Mutating a nanobody against a DUF4936 domain-containing protein

The target, a DUF4936 domain-containing protein from Burkholderiales (possibly a single domain of it): MARRLYVYYRVPQALLAATVAAVRQVQTALAAAHPGLQTELLRRPELRDGEVTLMETYAGPLSEAVFAAITQATSALPQPRHSEWFQPLE

The starting nanobody, numbered sequentially like the target rather than by an antibody scheme: QVQLQESGGGLVQAGGSLRLSCAASGNTSSILVIGWYRQAPGKEREFVAAIFRNGEIGYADSVKGRFTISRDNAKNTVYLQMNSLKPEDTAVYYCASNFRRYWGQGTQVTVSS

Predicted starting complex, target first:
């Protein structure tokens, strides 16, 4: 039931604030449209070659329809997007 | 889908100026951010400047104070005004939309000493 999707990418430091605002706007809209979907936005503390690694997190009932909605809503966000799926241990 | 076309590159002496243009067509309403990257021979493409739909702008440290990005929404065109050019600015300049998702063909800028 409560699967977790982690999506990460690097963003030039100069674009960080505006990118964070854009991601948060997308995540807020997704959470409002899909009850039970939880979202976070995280970053690595260190820079890498003047870039910041951001991580979008999605948790909850990640049906195929919800995953498709996430994919569509985030299509303009940074590339390449690296995705990893996890589930809680029983 | 988005198509991008750069123009305005060329040869200029150090200290000079150039203005690059990037005309966007296709599904331009899907563009969140559009800007410029550059690639010097033997190096990776590096970020130069970008402008978001909401008007926020970012510049690489190496071009701050010398380059200015701007947008004409009626023409779906983004401009890069490059002043006080240095030989180190010599590169192929690429317009890119939505970070690195869509690219133009590139335009050569050569700054001679």
């Amino acid at each position: 039931m409560a699967r977790r999707l982690y999506v990460y990418y690097r963003v030039p430091q100069a674009l960080l604030a505006a990118t964070v605002a854009a991601v948060r706007q997308v995540q807020t809209a997704l959470a409002a449209a899909h009850p039970g979907l939880q979202t976070e936005l995280l970053r690595r503390p260190e820079l890498r070659d003047g870039e910041v690694t951001l991580m979008e997190t999605y948790a909850g009932p990640l049906s195929e329809a919800v995953f498709a909605a996430i994919t569509q809503a985030t299509s303009a966000l940074p590339q390449p997007r690296h995705s990893e799926w996890f589930q809680p241990l029983e | 889908q988005v198509q991008l076309q750069e123009s305005g590159g060329g040869l200029v002496q150090a200290g000079g100026s150039l203005r690059l243009s990037c005309a966007a067509s296709g599904n331009t309403s899907s563009i969140l951010v559009i800007g410029w990257y550059r690639q010097a021979p033997g190096k990776e493409r590096e970020f130069v400047a970008a402008i978001f739909r909401n008007g926020e702008i970012g510049y690489a440290d190496s071009v701050k104070g010398r380059f200015t990005i701007s947008r004409d929404n009626a023409k779906n065109t983004v401009y890069l005004q490059m002043n006080s050019l240095k030989p180190e600015d010599t590169a192929v300049y690429y317009c890119a939309s939505n970070f690195r998702r869509y690219w133009g063909q590139g335009t050569q800028v050569t700054v001679s000493s």

All structures and effects described here are computed, with each outcome resting on a predicted interface rather than a measurement.

The first variant is Asn98Leu, in the binder's CDR3, where the asparagine rests against target Ala76. It is expected to be a much weaker binder than the starting design, which remains the incumbent. No reliable pose emerges, so there are no new contacts to inspect. Leucine is somewhat bulkier and cannot hydrogen-bond through its side chain, and it may simply fit poorly here.

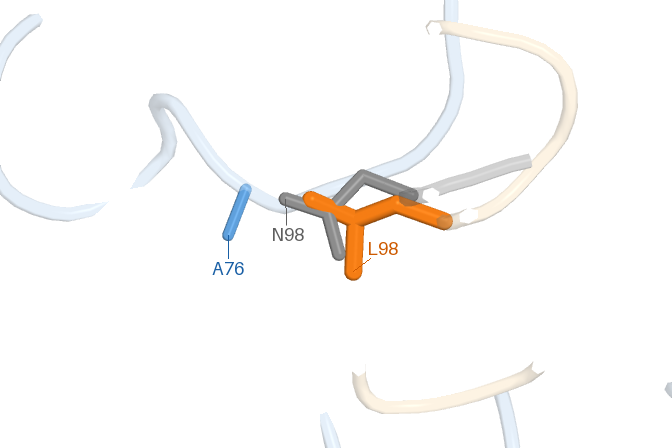
Asn98Leu near target Ala76, with the old side chain in gray, the new one in orange and target residues in blue. Dashes in these pictures mark polar contacts in a single prediction; the discussion ignores those that don't recur across predictions.

Leu32Asn/Arg100Ser changes a CDR1 leucine that lies against target Ala22 and Ala76 and a CDR3 arginine that forms a salt bridge with target Glu51. The pair is predicted to be severely damaging and is dropped. The model cannot place this variant with confidence. Losing either the hydrophobic contact or the positive charge could be responsible.

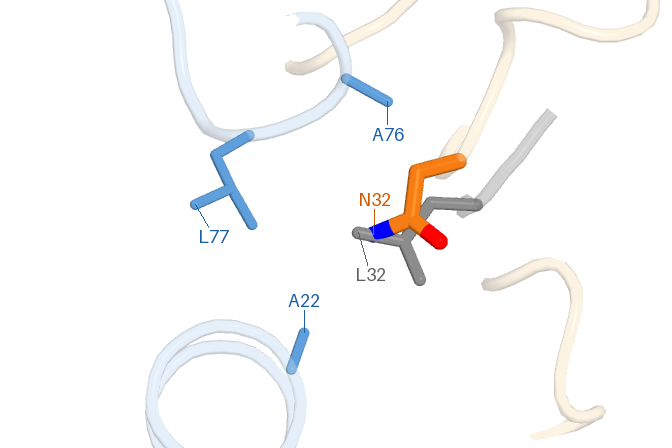
Leu32Asn with target Ala22, Ala76 and Leu77.

Asn98Val puts a short, branched hydrophobic residue in place of the asparagine beside target Ala76. The modelled interaction gets stronger, and this variant becomes the incumbent. Val98 packs against target Pro12 instead, and the pose shifts. Binder Phe99 gains a backbone-to-backbone hydrogen bond with target Gln79, binder Arg100 hydrogen-bonds to the backbone of target Ser75, and the salt bridge to target Glu51 passes from binder Arg100 to Arg101. Binder Leu32 loses contact with target Ala76, as does binder Phe99 with target Leu15. Valine is probably compact enough to fit where leucine does not, though the benefit may come from the whole rearrangement.

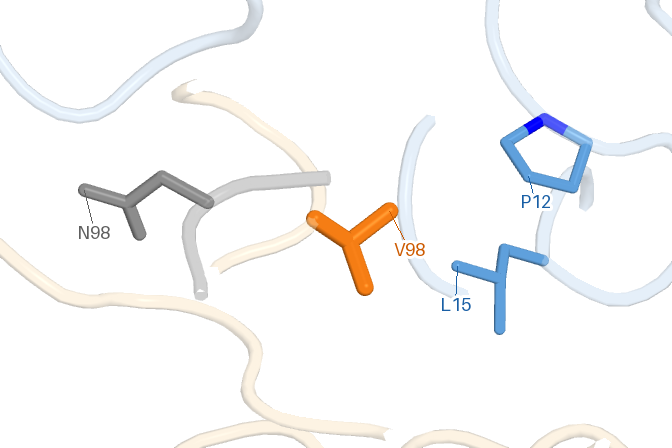
Asn98Val with target Pro12 and Leu15, the old binder laid onto the new pose.

In CDR2, Glu56Ala shortens a side chain that sits against target Ala18. This is expected to enhance affinity, and the incumbent now carries both Glu56Ala and Asn98Val. Ala56 only grazes target Ala18, so added contact does not explain the gain. More likely, it helps to remove a carboxylate from a nonpolar surface that offers it no partner.

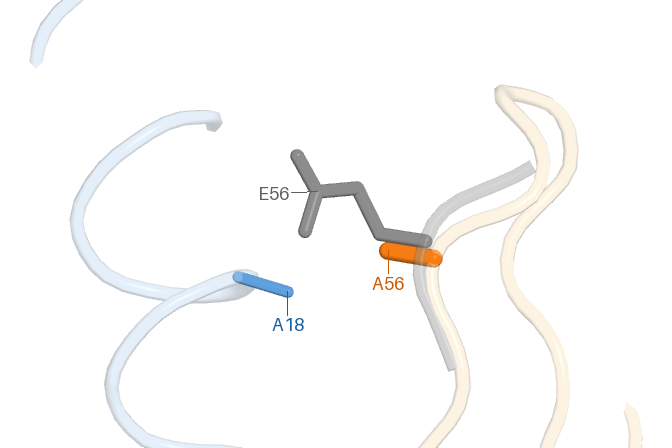
Glu56Ala beside target Ala18.

Arg100Lys swaps one basic residue for another where the binder hydrogen-bonds to the backbone of target Ser75. The mutation is predicted to be tolerated, with no real gain, and the incumbent stays. Lys100 makes the same bond, suggesting that either long, positive side chain can serve.

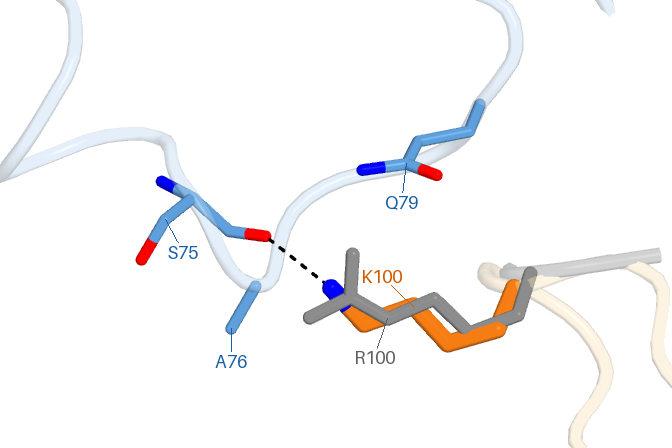
Arg100Lys with target Ser75, Ala76 and Gln79.

Phe99Tyr/Arg101Lys alters two CDR3 residues. The phenylalanine packs against target Thr19, Leu77 and Pro78 and shares a backbone hydrogen bond with target Gln79. The arginine pairs with target Glu51 and hydrogen-bonds to the backbone of target Arg10, close to that residue's like charge. The variant comes out behind in the prediction and is not kept. Tyr99 retains the packing and adds a hydrogen bond to target Thr19, but the backbone bond to target Gln79 is gone, and Lys101 finds no consistent partner. These losses may outweigh the new bond, although neither mutation can be blamed alone.

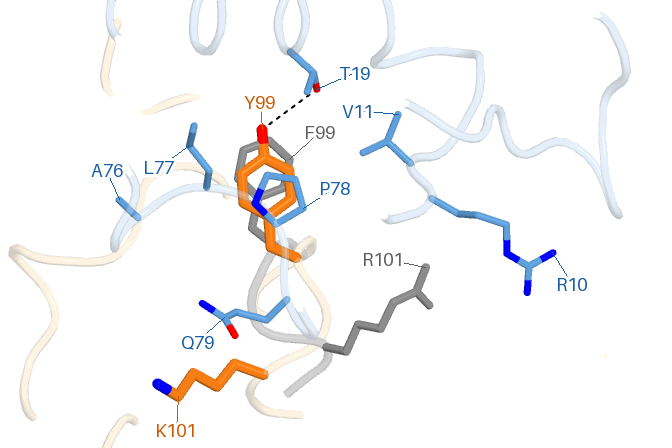
Phe99Tyr/Arg101Lys with target Arg10, Thr19, Leu77, Pro78 and Gln79 among the surrounding residues.

Ser30Ile/Val98Phe enlarges a CDR1 serine that just brushes target Ala76 and the valine that meets target Pro12. The modelled interaction gets far weaker, so the incumbent is unchanged. There is no trustworthy pose. Crowding by the ring at binder position 98 would agree with the leucine result, but the isoleucine may also contribute.

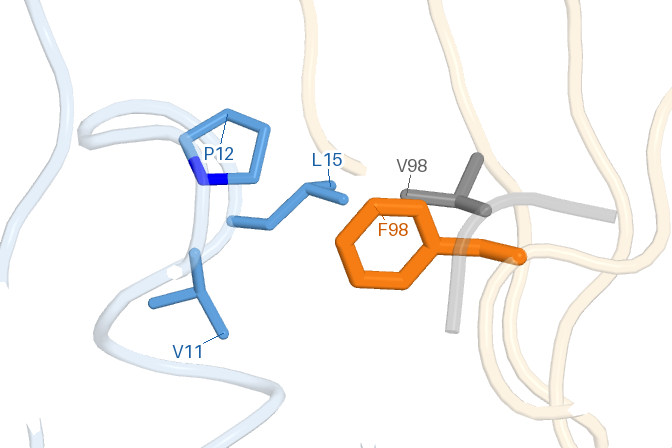
Val98Phe with target Val11, Pro12 and Leu15.

Arg100Asn gives the binder a shorter, neutral side chain in place of the one bonded to the backbone of target Ser75. It is expected to reduce affinity and is set aside. Asn100 loses that bond and makes only glancing contact with target Gln79. Since lysine is tolerated, reach, positive charge or both seem to matter.

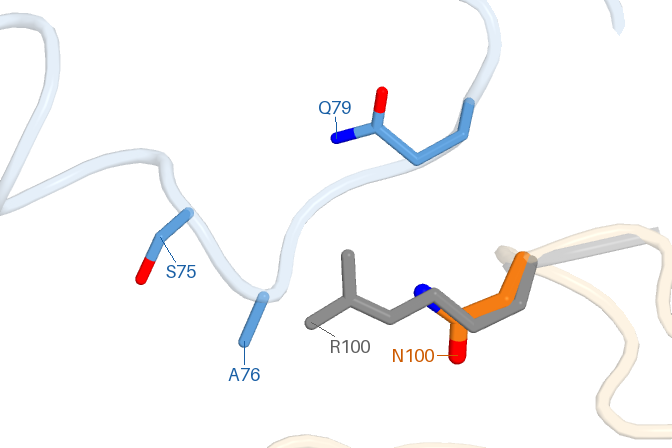
Arg100Asn with target Ser75, Ala76 and Gln79.

Val33Leu/Arg100Ile combines a larger residue in CDR1, where the valine lightly touches target Leu15, with replacement of the same arginine at target Ser75. It falls far behind the incumbent in the prediction and is discarded. The binding geometry is left uncertain. Isoleucine has neither the charge nor the side-chain hydrogen-bond donors of arginine, which is a plausible cause, but the effect of binder Leu33 cannot be separated out.

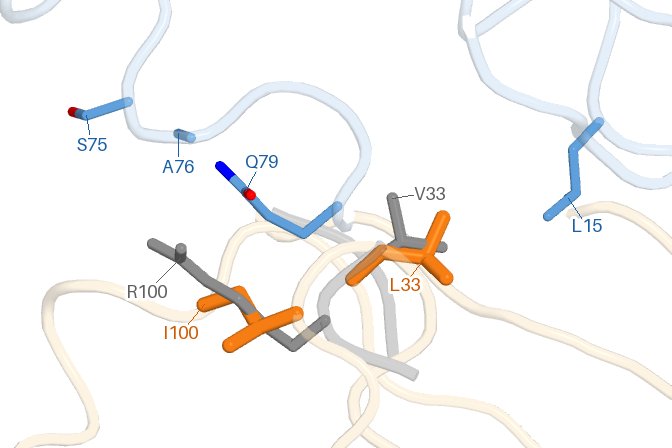
Val33Leu/Arg100Ile with target Leu15, Ser75, Ala76 and Gln79.

Phe99Asn exchanges the ring lying against target Thr19, Leu77 and Pro78 for a small amide, at the residue whose backbone bonds to target Gln79. A much weaker binder is expected, and the incumbent holds. The model settles on no dependable pose. Asparagine presumably cannot cover the largely hydrophobic patch that the ring occupies, which points to binder position 99 as an anchor.

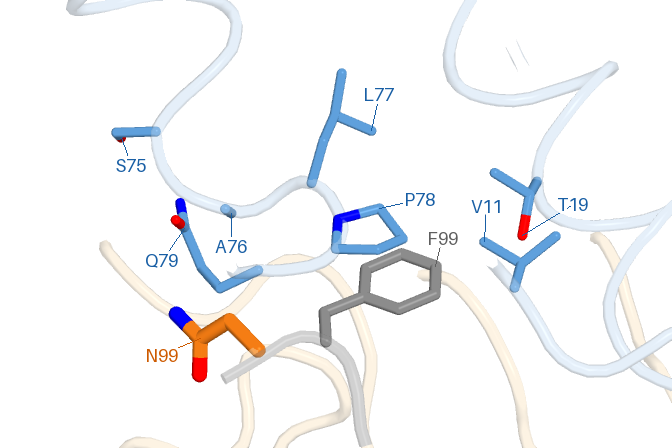
Phe99Asn with target Thr19, Leu77, Pro78 and Gln79 among the surrounding residues.

Val98Asn/Phe99Tyr restores the original asparagine in place of the valine at target Pro12 and adds a hydroxyl to the ring against target Thr19, Leu77 and Pro78. The combination is predicted to be advantageous and takes over as the incumbent, with Glu56Ala retained. Asn98 returns to target Ala76. Tyr99 packs against target Leu15 as well as Thr19, Leu77 and Pro78, and hydrogen-bonds to Thr19, though it lacks the backbone bond to target Gln79. Elsewhere, binder Phe47 loses contact with target Ala14, binder Phe52 with target Thr19, and binder Arg100 with the backbone of target Ser75.

Tyrosine plausibly suits a hydrophobic patch with a threonine hydroxyl in it. Yet the same hydrogen bond forms in Phe99Tyr/Arg101Lys, which is predicted to be weaker, so context seems to matter and the credit belongs to the pair.

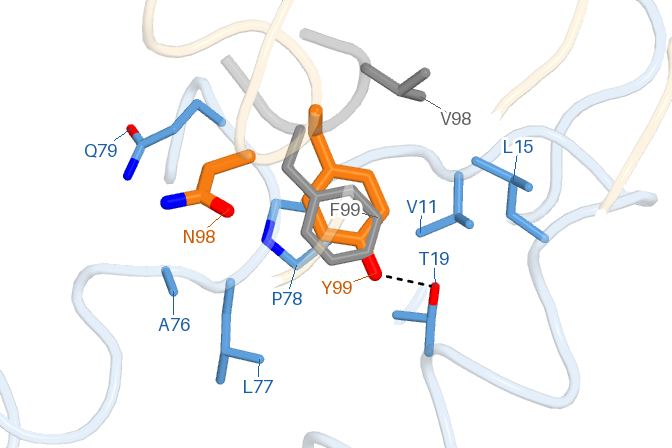
Val98Asn/Phe99Tyr with target Leu15, Thr19, Ala76, Leu77 and Pro78 among the surrounding residues.

Gly58Leu/Arg100Asn adds a side chain to a CDR2 glycine that skims target Ala14 and Leu15, and replaces an arginine now only loosely touching target Glu51 and Gln79. The pair is expected to reduce affinity sharply and is not carried forward. No convincing pose is found. Leucine may lack room where the glycine sits, but Arg100Asn already carries a predicted cost on an earlier incumbent, so both could contribute.

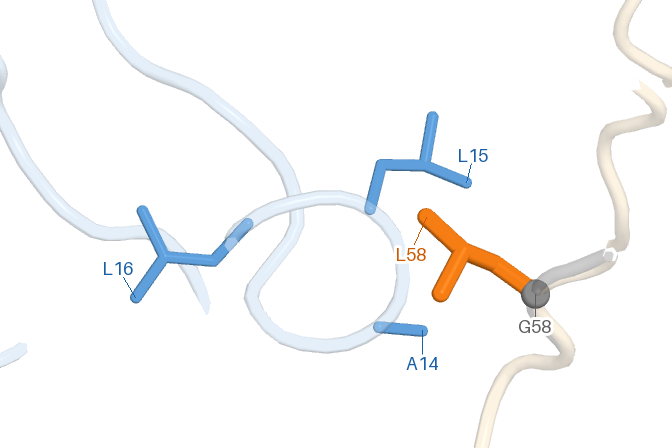
Gly58Leu with target Ala14, Leu15 and Leu16, the variant laid onto the earlier design's pose.

Arg101Val replaces a binder arginine that now lies along target Gln79. The modelled interaction becomes much weaker, leaving the incumbent in place. Val101 still packs against target Gln79, and binder Arg100 even gains a salt bridge with target Glu51, so the contacts do not account for the drop. A long, positive side chain may matter for overall electrostatics or for the shape of the loop.

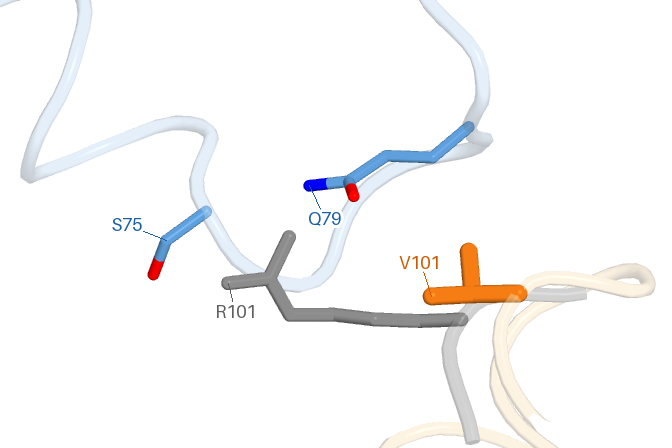
Arg101Val with target Ser75 and Gln79.

Phe52Tyr adds a hydroxyl to the CDR2 ring that covers target Leu15 and Ala18. In the prediction it comes out far behind, and the phenylalanine stays. Tyr52 keeps both contacts and gains a hydrogen bond to target Thr19, which leaves the loss unexplained. One possibility is that it competes with binder Tyr99 for the same threonine.

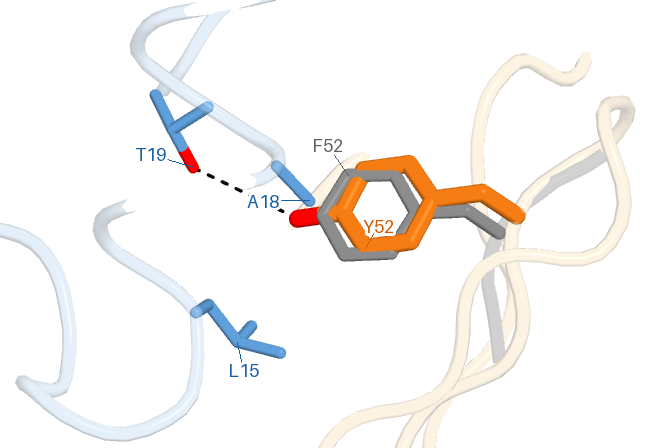
Phe52Tyr with target Leu15, Ala18 and Thr19.

Asn98Tyr brings an aromatic ring to the binder position next to target Ala76. It is predicted to be highly damaging and is rejected. The model offers no firm placement for it. Every variant with leucine, phenylalanine or tyrosine here fares badly, whereas asparagine and valine both appear in incumbents, suggesting limited space more than a need for polarity.

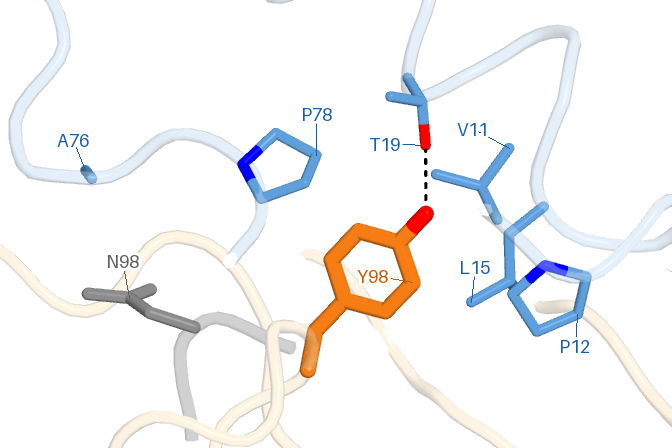
Asn98Tyr with target Pro12, Leu15, Ala76 and Pro78 among the surrounding residues.

Arg101Lys, this time alone, changes the binder residue lying along target Gln79. Expected affinity is essentially unchanged, and the incumbent keeps its arginine. Lys101 hydrogen-bonds to the backbone of target Ser75. Set against the valine result, this suggests that length and charge matter more than the exact contact. The earlier pair containing Arg101Lys displaces a salt bridge to target Glu51, which may be why it fares differently.

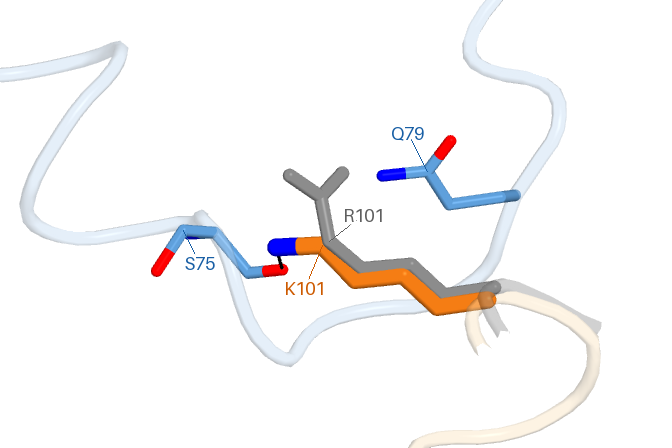
Arg101Lys with target Ser75 and Gln79.

Arg100Lys is tried on the present incumbent, where the arginine sits at the fringe of target Glu51 and Gln79. The prediction puts the two about level, so the mutation is not adopted. Lys100 makes only slight contact with target Gln79. Again, the two basic residues appear interchangeable at this position.

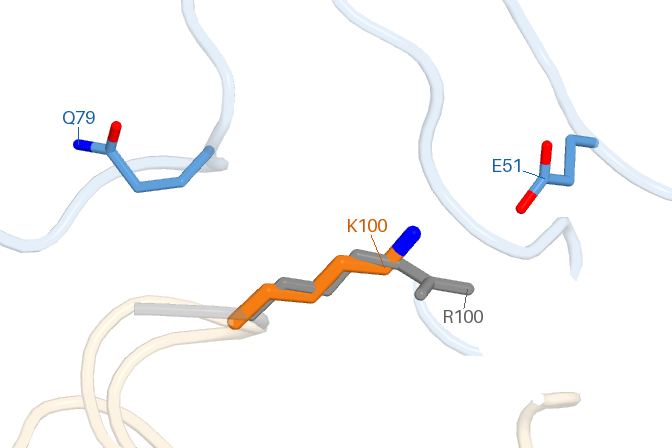
Arg100Lys with target Glu51 and Gln79.

The best design overall is Glu56Ala/Phe99Tyr, with position 98 back at its original asparagine. Its interface is modelled with confidence, and it is expected to be a much stronger binder than the starting nanobody.

Its sequence: QVQLQESGGGLVQAGGSLRLSCAASGNTSSILVIGWYRQAPGKEREFVAAIFRNGAIGYADSVKGRFTISRDNAKNTVYLQMNSLKPEDTAVYYCASNYRRYWGQGTQVTVSS

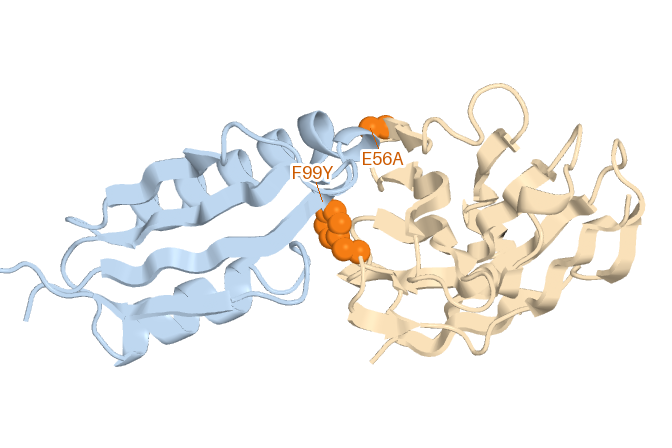
The whole final complex, with the target in pale blue, the binder in pale orange and the side chains that differ from the start as orange spheres.

Against this target, the predictions favor a mostly hydrophobic interface centered on the helical residues Leu15, Ala18, Thr19 and Ala22 and the loop from Ala76 to Gln79. Binder position 99 needs an aromatic ring, and in the best design its tyrosine spans target Leu15, Thr19, Leu77 and Pro78 and hydrogen-bonds to Thr19. Binder Phe52 covers target Leu15 and Ala18 and is better without a hydroxyl. Binder Phe47 and Ala50 also meet target Leu15, with Phe47 reaching Pro12, while binder Leu32 lies on target Ala22 and Ala76. None of those three binder residues is tested alone.

Around this core, the predictions favor a compact asparagine or valine at binder position 98, alanine over glutamate at 56, and long, positive side chains at 100 and 101, even where their contacts look slight. They disfavor bulk at 98, a small polar residue at 99, and shorter, neutral residues at 100 or 101. Enlarging binder positions 30, 33 or 58 is suspect, but the evidence comes only from paired mutations.